Client: My target is a carboxymuconolactone decarboxylase-like domain-containing protein: MFGWLVKRQINAFEKMYNYDMTYARVLLDADPAAFRKFAKVMGIARYRKDVPQDVWTAAKLVGAMAEDCGPCTQLVTTMSEHAGVPPRVLQAILERDFEAMPEDVALGFRFAEAALAHDPEADGLREQVVARWGKRGLVSLSFALTAARLFPTLKYALGEGKTCSRVTVGGKSLAVARHQVA

My starting design is a 70-residue minibinder: SDEDAFGKLLFFVYVYAYDDRDKETEELIKLGAKGELTPEQLKRLMEIGLEAHEKYFDGTLEEFVAYLYN

This is the structural model for those sequences.
């Protein structure tokens, strides 16, 4: 009924972020109700309370990089630049450079990695996250990590997944660090 | 632009506020797509969008306006 409205906005998003949304069109064409349910996942993806933008971005990028979705990683990077995260912080996250990361960003990054890997170290890191940003901060980082994995998983399941080992930050091309999953 | 913002409003309401049983919202989207909303109907459409944005994104009025014009 209103598929053309949605397709106009999908086209605009693709243009704005230079990001392929074919998988979203697949959902829309299969069932508009399914597309609307998928789009509501943005509530999880956008939830940020009591935690800084750059720390939250680190959790998202850990999730996206773990799914080996270069386009997804680029999208999060571009959105984070638009939100005011400094290019140098984004570069540190993408390169897994803890010496260059602000201390708070490094905590969020390590928490997200440990949680994803089911590493026993996650318990101590979670306690530090709660001590610093409270339970809502913990939920924010957990949702950021989870949602960042949901979109690429769905893309690959729908046959629309793509990989890429380089991401652009501040006009510079960077090799994306890979972390080890247990 | 105002035209682009209006397109985003229609999209947002369709995705986040509309369901098949909501005849008021359905009619507002249809009229909006035709450029036939009265000012009162546009205000109502905006209220519906804002309510859905608050519900699903815990967002403020200012954040919703920024979304529409971004």
């Amino acid at each position: 009924m209103f598929g053309w409205l949605v397709k106009r906005q999908i086209n605009a998003f693709e243009k704005m972020y230079n990001y392929d949304m074919t998988y979203a069109r697949v959902l829309l064409d299969a069932d508009p109700a399914a597309f609307r349910k998928f789009a509501k996942v943005m509530g999880i993806a956008r939830y940020r309370k009591d935690v800084p933008q750059d720390v939250w971005t680190a959790a998202k990028l850990v999730g996206a990089m773990a799914e080996d979705c270069g386009p997804c990683t680029q999208l999060v990077t571009t959105m984070s630049e638009h939100a005011g995260v400094p290019p140098r912080v984004l570069q540190a996250i993408l390169e897994r450079d803890f010496e260059a990361m602000p201390e708070d960003v490094a905590l969020g990054f390590r928490f997200a990695e440990a949680a994803l890997a089911h590493d026993p170290e996650a318990d101590g890191l979670r306690e530090q996250v709660v001590a610093r940003w409270g339970k809502r901060g913990l939920v924010s980082l957990s949702f950021a990590l989870t949602a960042a994995r949901l979109f690429p998983t769905l893309k690959y399941a729908l046959g629309e997944g793509k990989t890429c080992s380089r991401v652009t930050v501040g006009g510079k091309s960077l090799a994306v660090a890979r972390h080890q999953v247990a | 632009s105002d035209e682009d913002a209006f397109g985003k409003l229609l999209f947002f309401v369709y995705v986040y506020a509309y369901d098949d049983r909501d005849k008021e919202t359905e009619e507002l989207i249809k009229l909006g797509a035709k450029g036939e909303l009265t000012p009162e109907q546009l205000k109502r459409l905006m209220e519906i969008g804002l309510e859905a944005h608050e519900k699903y994104f815990d967002g403020t009025l200012e954040e919703f306006v920024a979304y529409l014009y971004n």

Where do they meet?

Consultant: The binder's first two helices cover a largely hydrophobic target patch of Phe2, Trp4, Leu5, Val6, Gln9 and Phe35, extending to Arg36, Ala39 and Lys40. A later binder loop reaches target Met42, Gly43, Arg46 and Lys49. All structures and binding outcomes here are computed, and none has been measured.

Client: What does Y18H+F57N do? In the binder's loops, Tyr18 touches target Arg36, and Phe57 touches target Met42, Gly43 and Arg46.

Consultant: It gives a poorer predicted binder than the start, which remains the running best. No reliable pose emerges, so lost aromatic packing is only a possible explanation.

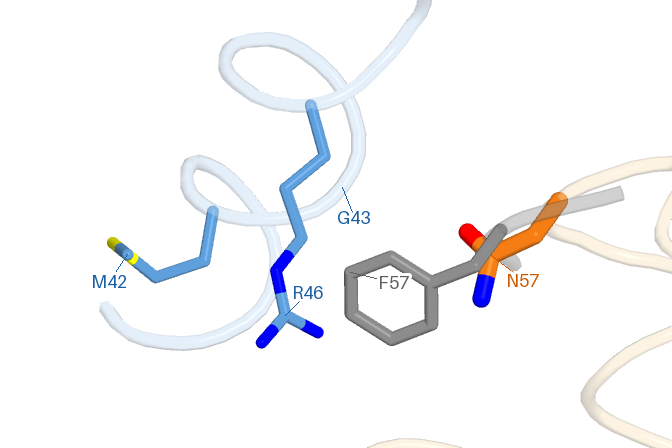
F57N near target Met42, Gly43 and Arg46, with the old side chain gray, the new orange and target residues blue. Each close-up shows one of several predicted models, with close polar atoms joined by dashes; the text goes by what most predictions agree on, which may be fewer bonds.

Client: And Y14R+A33E? Tyr14, in helix 1, lies against target Phe2, Val6 and Arg36; Ala33, in helix 2, meets target Trp4.

Consultant: This variant is a far poorer predicted binder and cannot be placed confidently. Both mutations bring charge to greasy surfaces, where shedding water is probably costly.

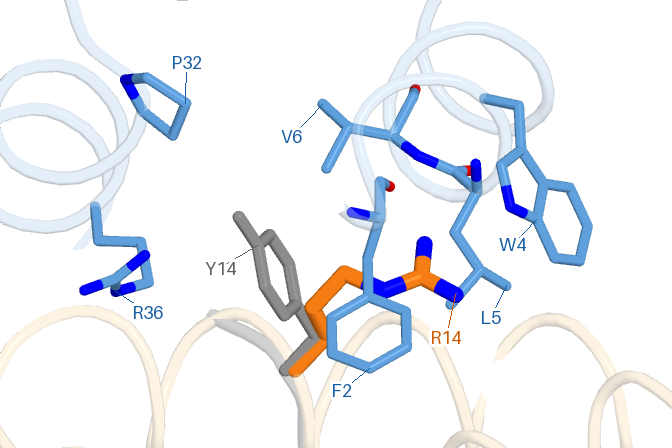
Y14R, laid onto the earlier design's pose, with target Phe2, Trp4, Leu5, Val6 and Arg36.

Client: What about Y14H+K30P, changing that tyrosine and helix 2's Lys30, which touches target Phe2?

Consultant: A far poorer predicted binder results, with no dependable pose. Histidine offers less hydrophobic surface, and proline may disrupt the helix.

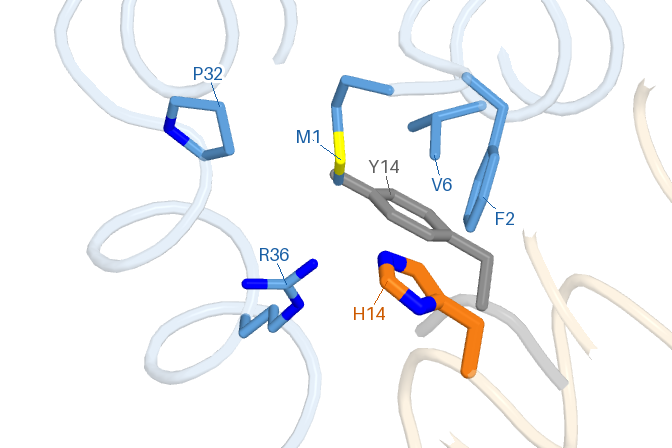
Y14H with target Phe2, Val6 and Arg36.

Client: How does Y16F+E27K fare? Tyr16 hydrogen-bonds to the target's Ala39 backbone and touches its Lys40; binder Glu27 has no steady contact.

Consultant: It is a comparable predicted binder, so neither mutation is kept. Phe16 rests against target Lys40 and Met42, suggesting that the hydroxyl is dispensable.

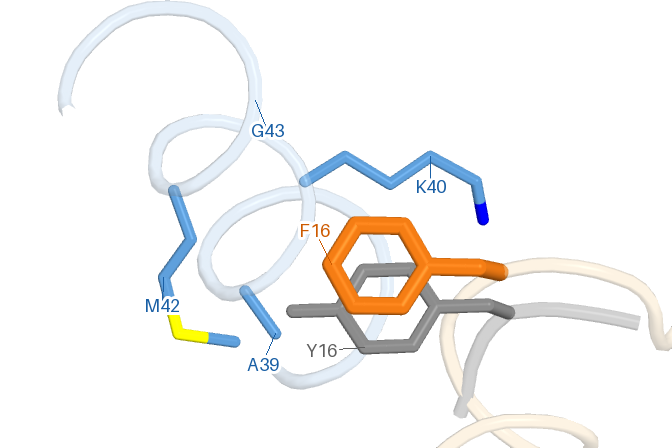
Y16F with target Ala39, Lys40 and Met42.

Client: And I29L+H53S? Ile29 touches target Phe2, while His53, in helix 3, has no lasting target partner.

Consultant: As a predicted binder it is about equal, and the start stays. Leu29 still meets target Phe2, so either aliphatic side chain seems to serve.

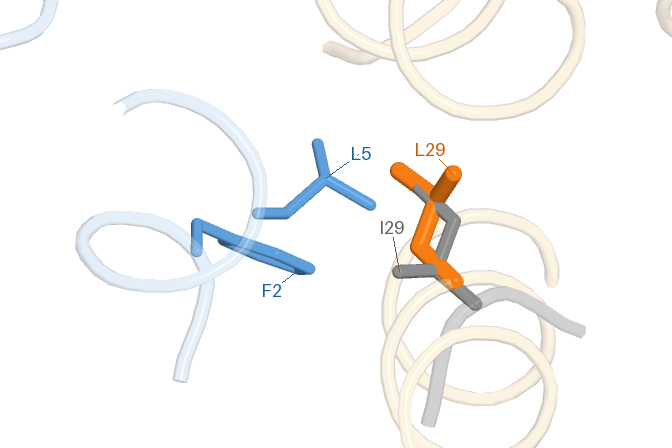
I29L with target Phe2 and Leu5.

Client: What of Y14I+A33I, at the tyrosine beside target Phe2, Val6 and Arg36 and the alanine beside target Trp4?

Consultant: That is a far poorer predicted binder, lacking a trustworthy pose. Hydrophobicity alone seems insufficient: position 14 may need a broad ring, or position 33 a small residue.

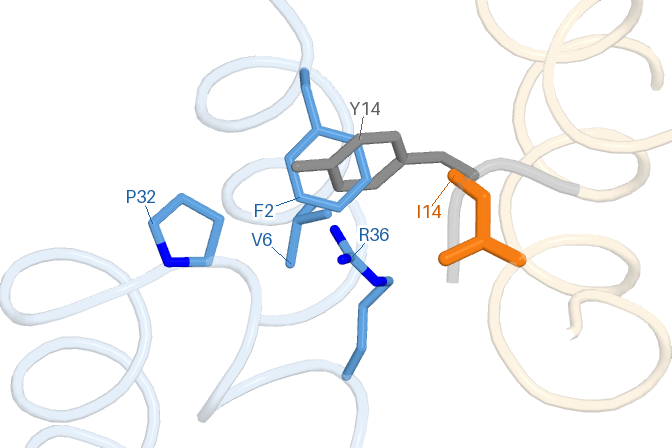
Y14I with target Phe2, Val6 and Arg36.

Client: And G7F+R21N? Gly7, in helix 1, grazes target Leu5 and Gln9; the binder's loop residue Arg21 makes no steady contact.

Consultant: This better predicted binder becomes the running best. Phe7 lies against target Trp4 and Arg8, although binder Tyr16 loses its hydrogen bond. The ring plausibly fills space that glycine leaves empty, but its effect cannot be separated from R21N's.

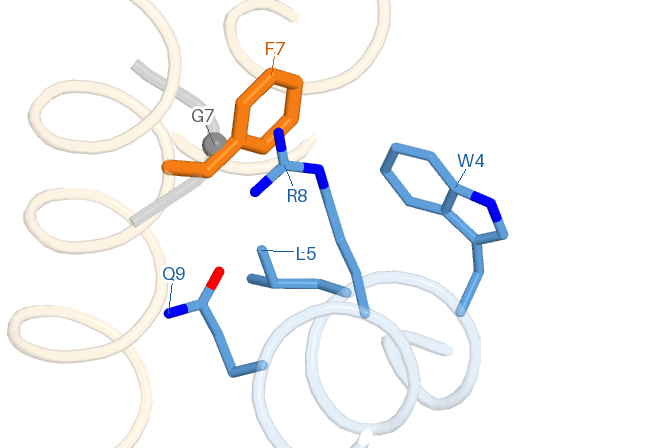
G7F with target Trp4, Leu5, Arg8 and Gln9.

Client: What does F57D+Y67R do? Phe57 now touches target Gly43 and Arg46, and helix 4's Tyr67 touches that same arginine.

Consultant: It makes a poorer predicted binder. Asp57 forms a salt bridge with target Lys49, while binder Arg67 finds no steady partner. An exposed ion pair may not repay the packing of two rings.

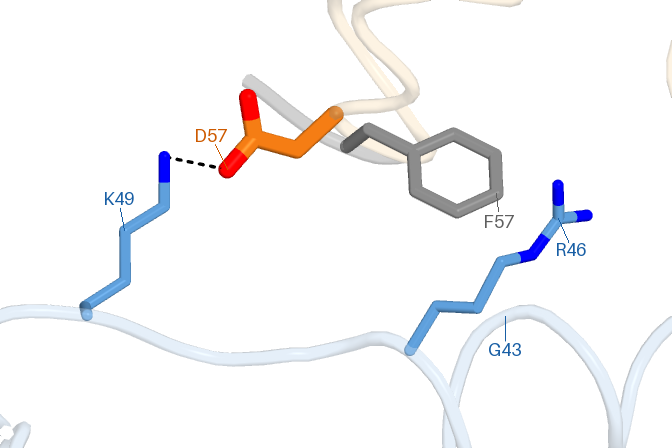
F57D with target Gly43, Arg46 and Lys49.

Client: And F11L+F57R? Helix 1's Phe11 meets target Val6, Gln9 and Phe35, and Phe57 sits as before.

Consultant: The pair yields a far poorer predicted binder. Leu11 touches target Leu5, Val6 and Gln9 but misses Phe35, and binder Arg57 only brushes target Gly43. Losing either ring could be responsible.

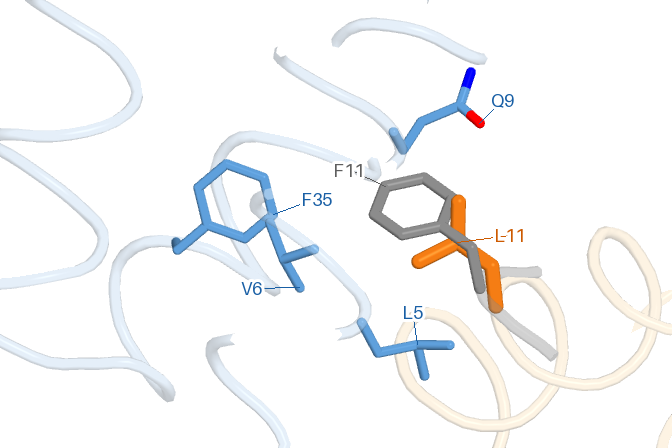
F11L with target Leu5, Val6, Gln9 and Phe35.

Client: How about H53Y+A66E, in helices 3 and 4? Neither original residue steadily touches the target.

Consultant: It is a better predicted binder, and both mutations carry forward. Neither new residue makes steady contact either. Elsewhere, binder Phe11 gains target Leu5 and binder Asp58 gains target Tyr47, but the contacts do not clearly explain the improvement.

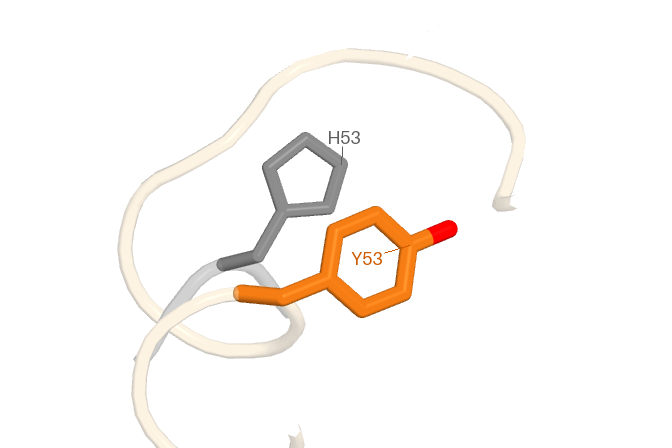
H53Y, with no target residue close enough to draw.

Client: And V15T+Y18R? Helix 1's Val15 sits against target Ala39 and Lys40. Binder Tyr18 touches target Phe2 and has a backbone hydrogen bond with target Arg36.

Consultant: Here we get a far poorer predicted binder, despite new salt bridges elsewhere. Thr15 trades its packing for a backbone hydrogen bond with target Arg36, and binder Arg18 lies near that same positive residue. Lost packing and repulsion may both contribute.

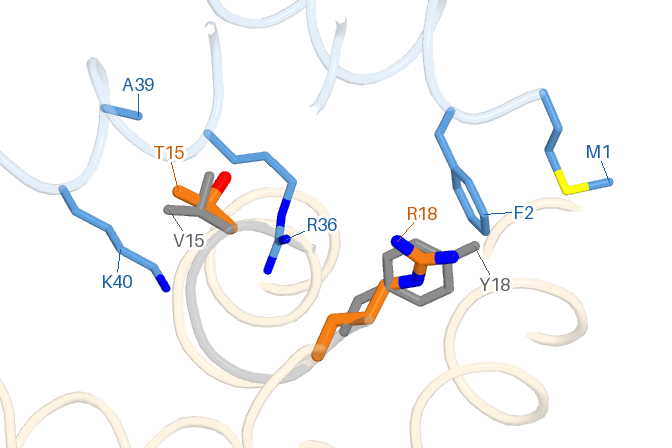
V15T+Y18R with target Phe2, Arg36, Ala39 and Lys40.

Client: What about D4I+D58K? Helix 1's Asp4 forms a salt bridge with target Arg8. Binder Asp58 touches target Tyr47 and has a backbone hydrogen bond with target Lys49.

Consultant: The variant is a far poorer predicted binder. Neither replacement holds a target contact, suggesting that acidic residues suit these basic edges of the site.

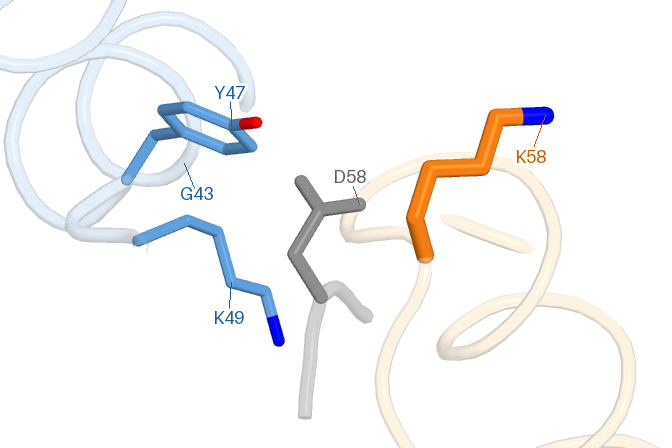
D58K with target Gly43, Tyr47 and Lys49.

Client: And T25I+K30I, in helix 2? Thr25 has no steady contact; Lys30 touches target Met1 and Phe2.

Consultant: Together they make a better predicted binder, the new running best. Ile30 meets target Phe2, binder Ile25 has no steady partner, and binder Ile29 gains target Trp4. A more hydrophobic helix may suit those rings, though neither mutation is tested alone.

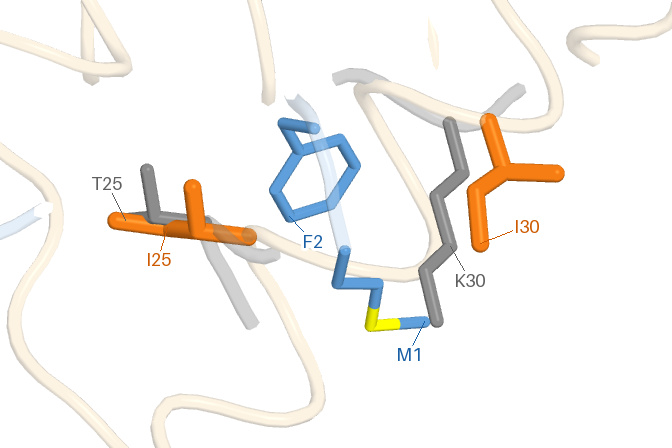
T25I+K30I with target Met1 and Phe2.

Client: How does F7Y+E26I fare? Phe7 currently rests on target Arg8, and helix 2's Glu26 on target Phe2.

Consultant: It comes out a poorer predicted binder. Tyr7 touches target Trp4 and Arg8, but binder Ile26 scarcely reaches target Phe2, and binder Ile29 loses target Trp4. Looser helix 2 packing may be the cost.

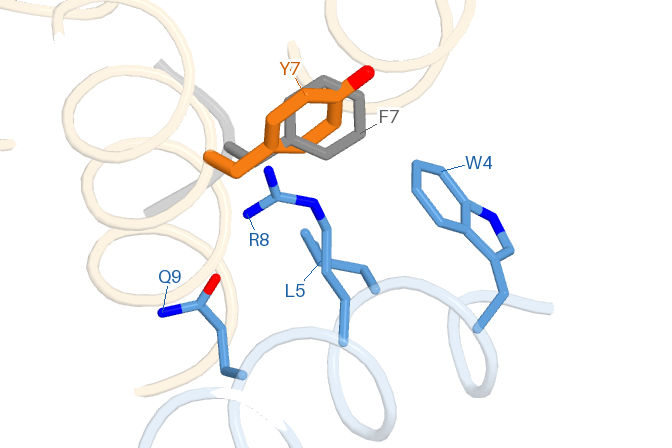
F7Y with target Trp4, Leu5, Arg8 and Gln9.

Client: And V15K+E26F, at the valine touching target Ala39 and Lys40 and the glutamate touching target Phe2?

Consultant: That produces a far poorer predicted binder whose placement is uncertain. A long, positive side chain may fit badly beside target Lys40, though E26F could also matter.

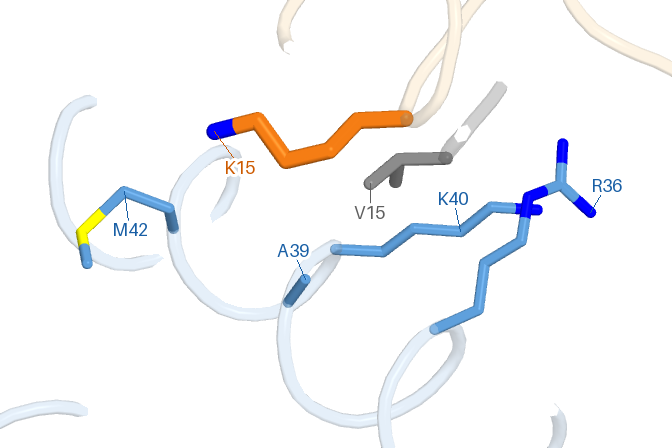
V15K with target Arg36, Ala39 and Lys40.

Client: What of F11Q+N70W? Phe11 contacts target Leu5, Val6, Gln9 and Phe35; the binder's terminal Asn70 skims target Met16.

Consultant: It is a far poorer predicted binder. Trp70 settles against target Met16, but binder Gln11 misses target Phe35, and binder Val15 loses its packing with target Ala39 and Lys40. Leucine at position 11 also misses Phe35, hinting that this aromatic contact matters.

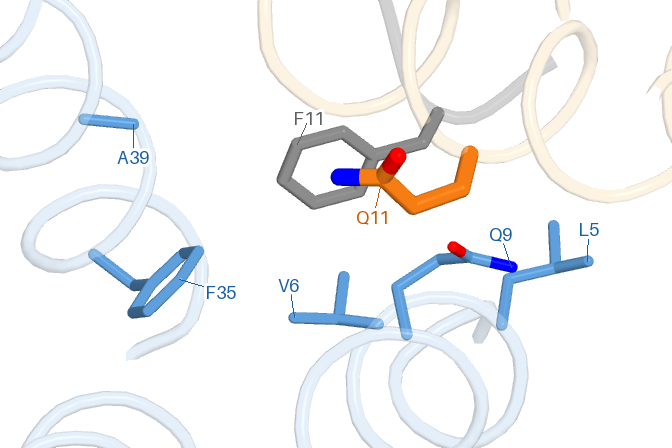
F11Q with target Leu5, Val6, Gln9 and Phe35.

Client: And V15F+E26I, with Val15 starting against target Ala39 and Lys40, and binder Glu26 against target Phe2?

Consultant: A far poorer predicted binder emerges, without a reliable pose. Phenylalanine may be too bulky here. E26I also appears in a milder loss, which points toward V15F without isolating it.

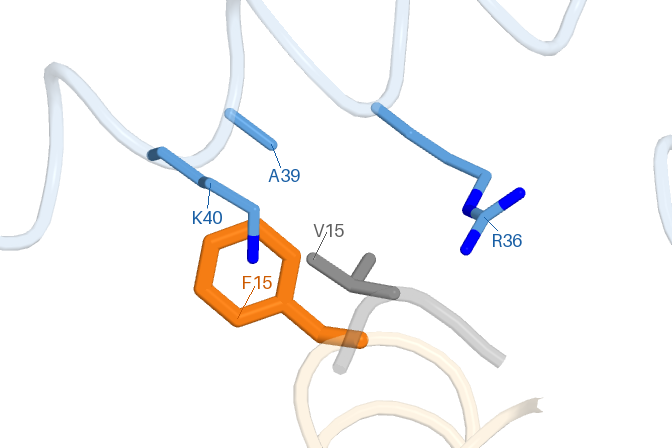
V15F with target Arg36, Ala39 and Lys40.

Client: Which design is best overall?

Consultant: The one carrying G7F+R21N+T25I+K30I+H53Y+A66E, a far better predicted binder than the start, with a confidently modelled interface: SDEDAFFKLLFFVYVYAYDDNDKEIEELIILGAKGELTPEQLKRLMEIGLEAYEKYFDGTLEEFVEYLYN

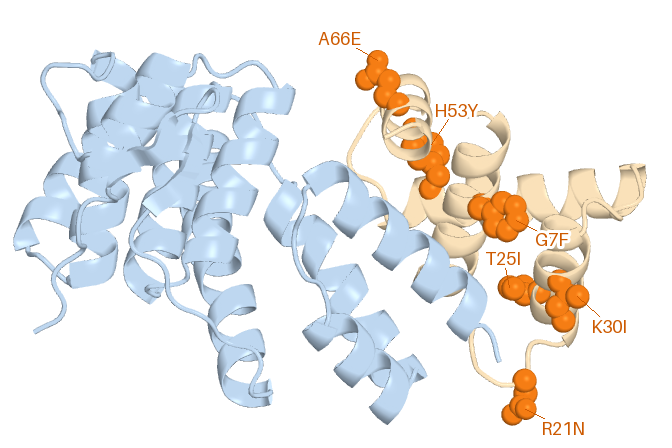
The final complex, with the target pale blue, the binder pale orange and side chains that differ from the start as orange spheres.

Client: So what does this target want from a binder?

Consultant: The predictions favor an aromatic face on helix 1: Phe7 against target Arg8, Phe11 reaching target Phe35, and Tyr14 across target Phe2, Leu5, Val6 and Arg36. Beside them, they favor a compact, nonpolar Val15 against target Ala39 and Lys40. On helix 2, aliphatic residues at 29 and 30, a small Ala33 and Glu26 cover target Phe2 and Trp4. At the rim, binder Asp4 and Asp20 pair with target Arg8 and Arg36, respectively.

They disfavor removing the rings at 11 and 14, putting polarity or bulk at 15, and adding positive charge near the target's arginines and lysines. Binder Tyr18, Phe57 and Asp58 also look worth keeping, although the latter two are not among the final contacts. Since every variant pairs two mutations, each preference at a single position remains an inference.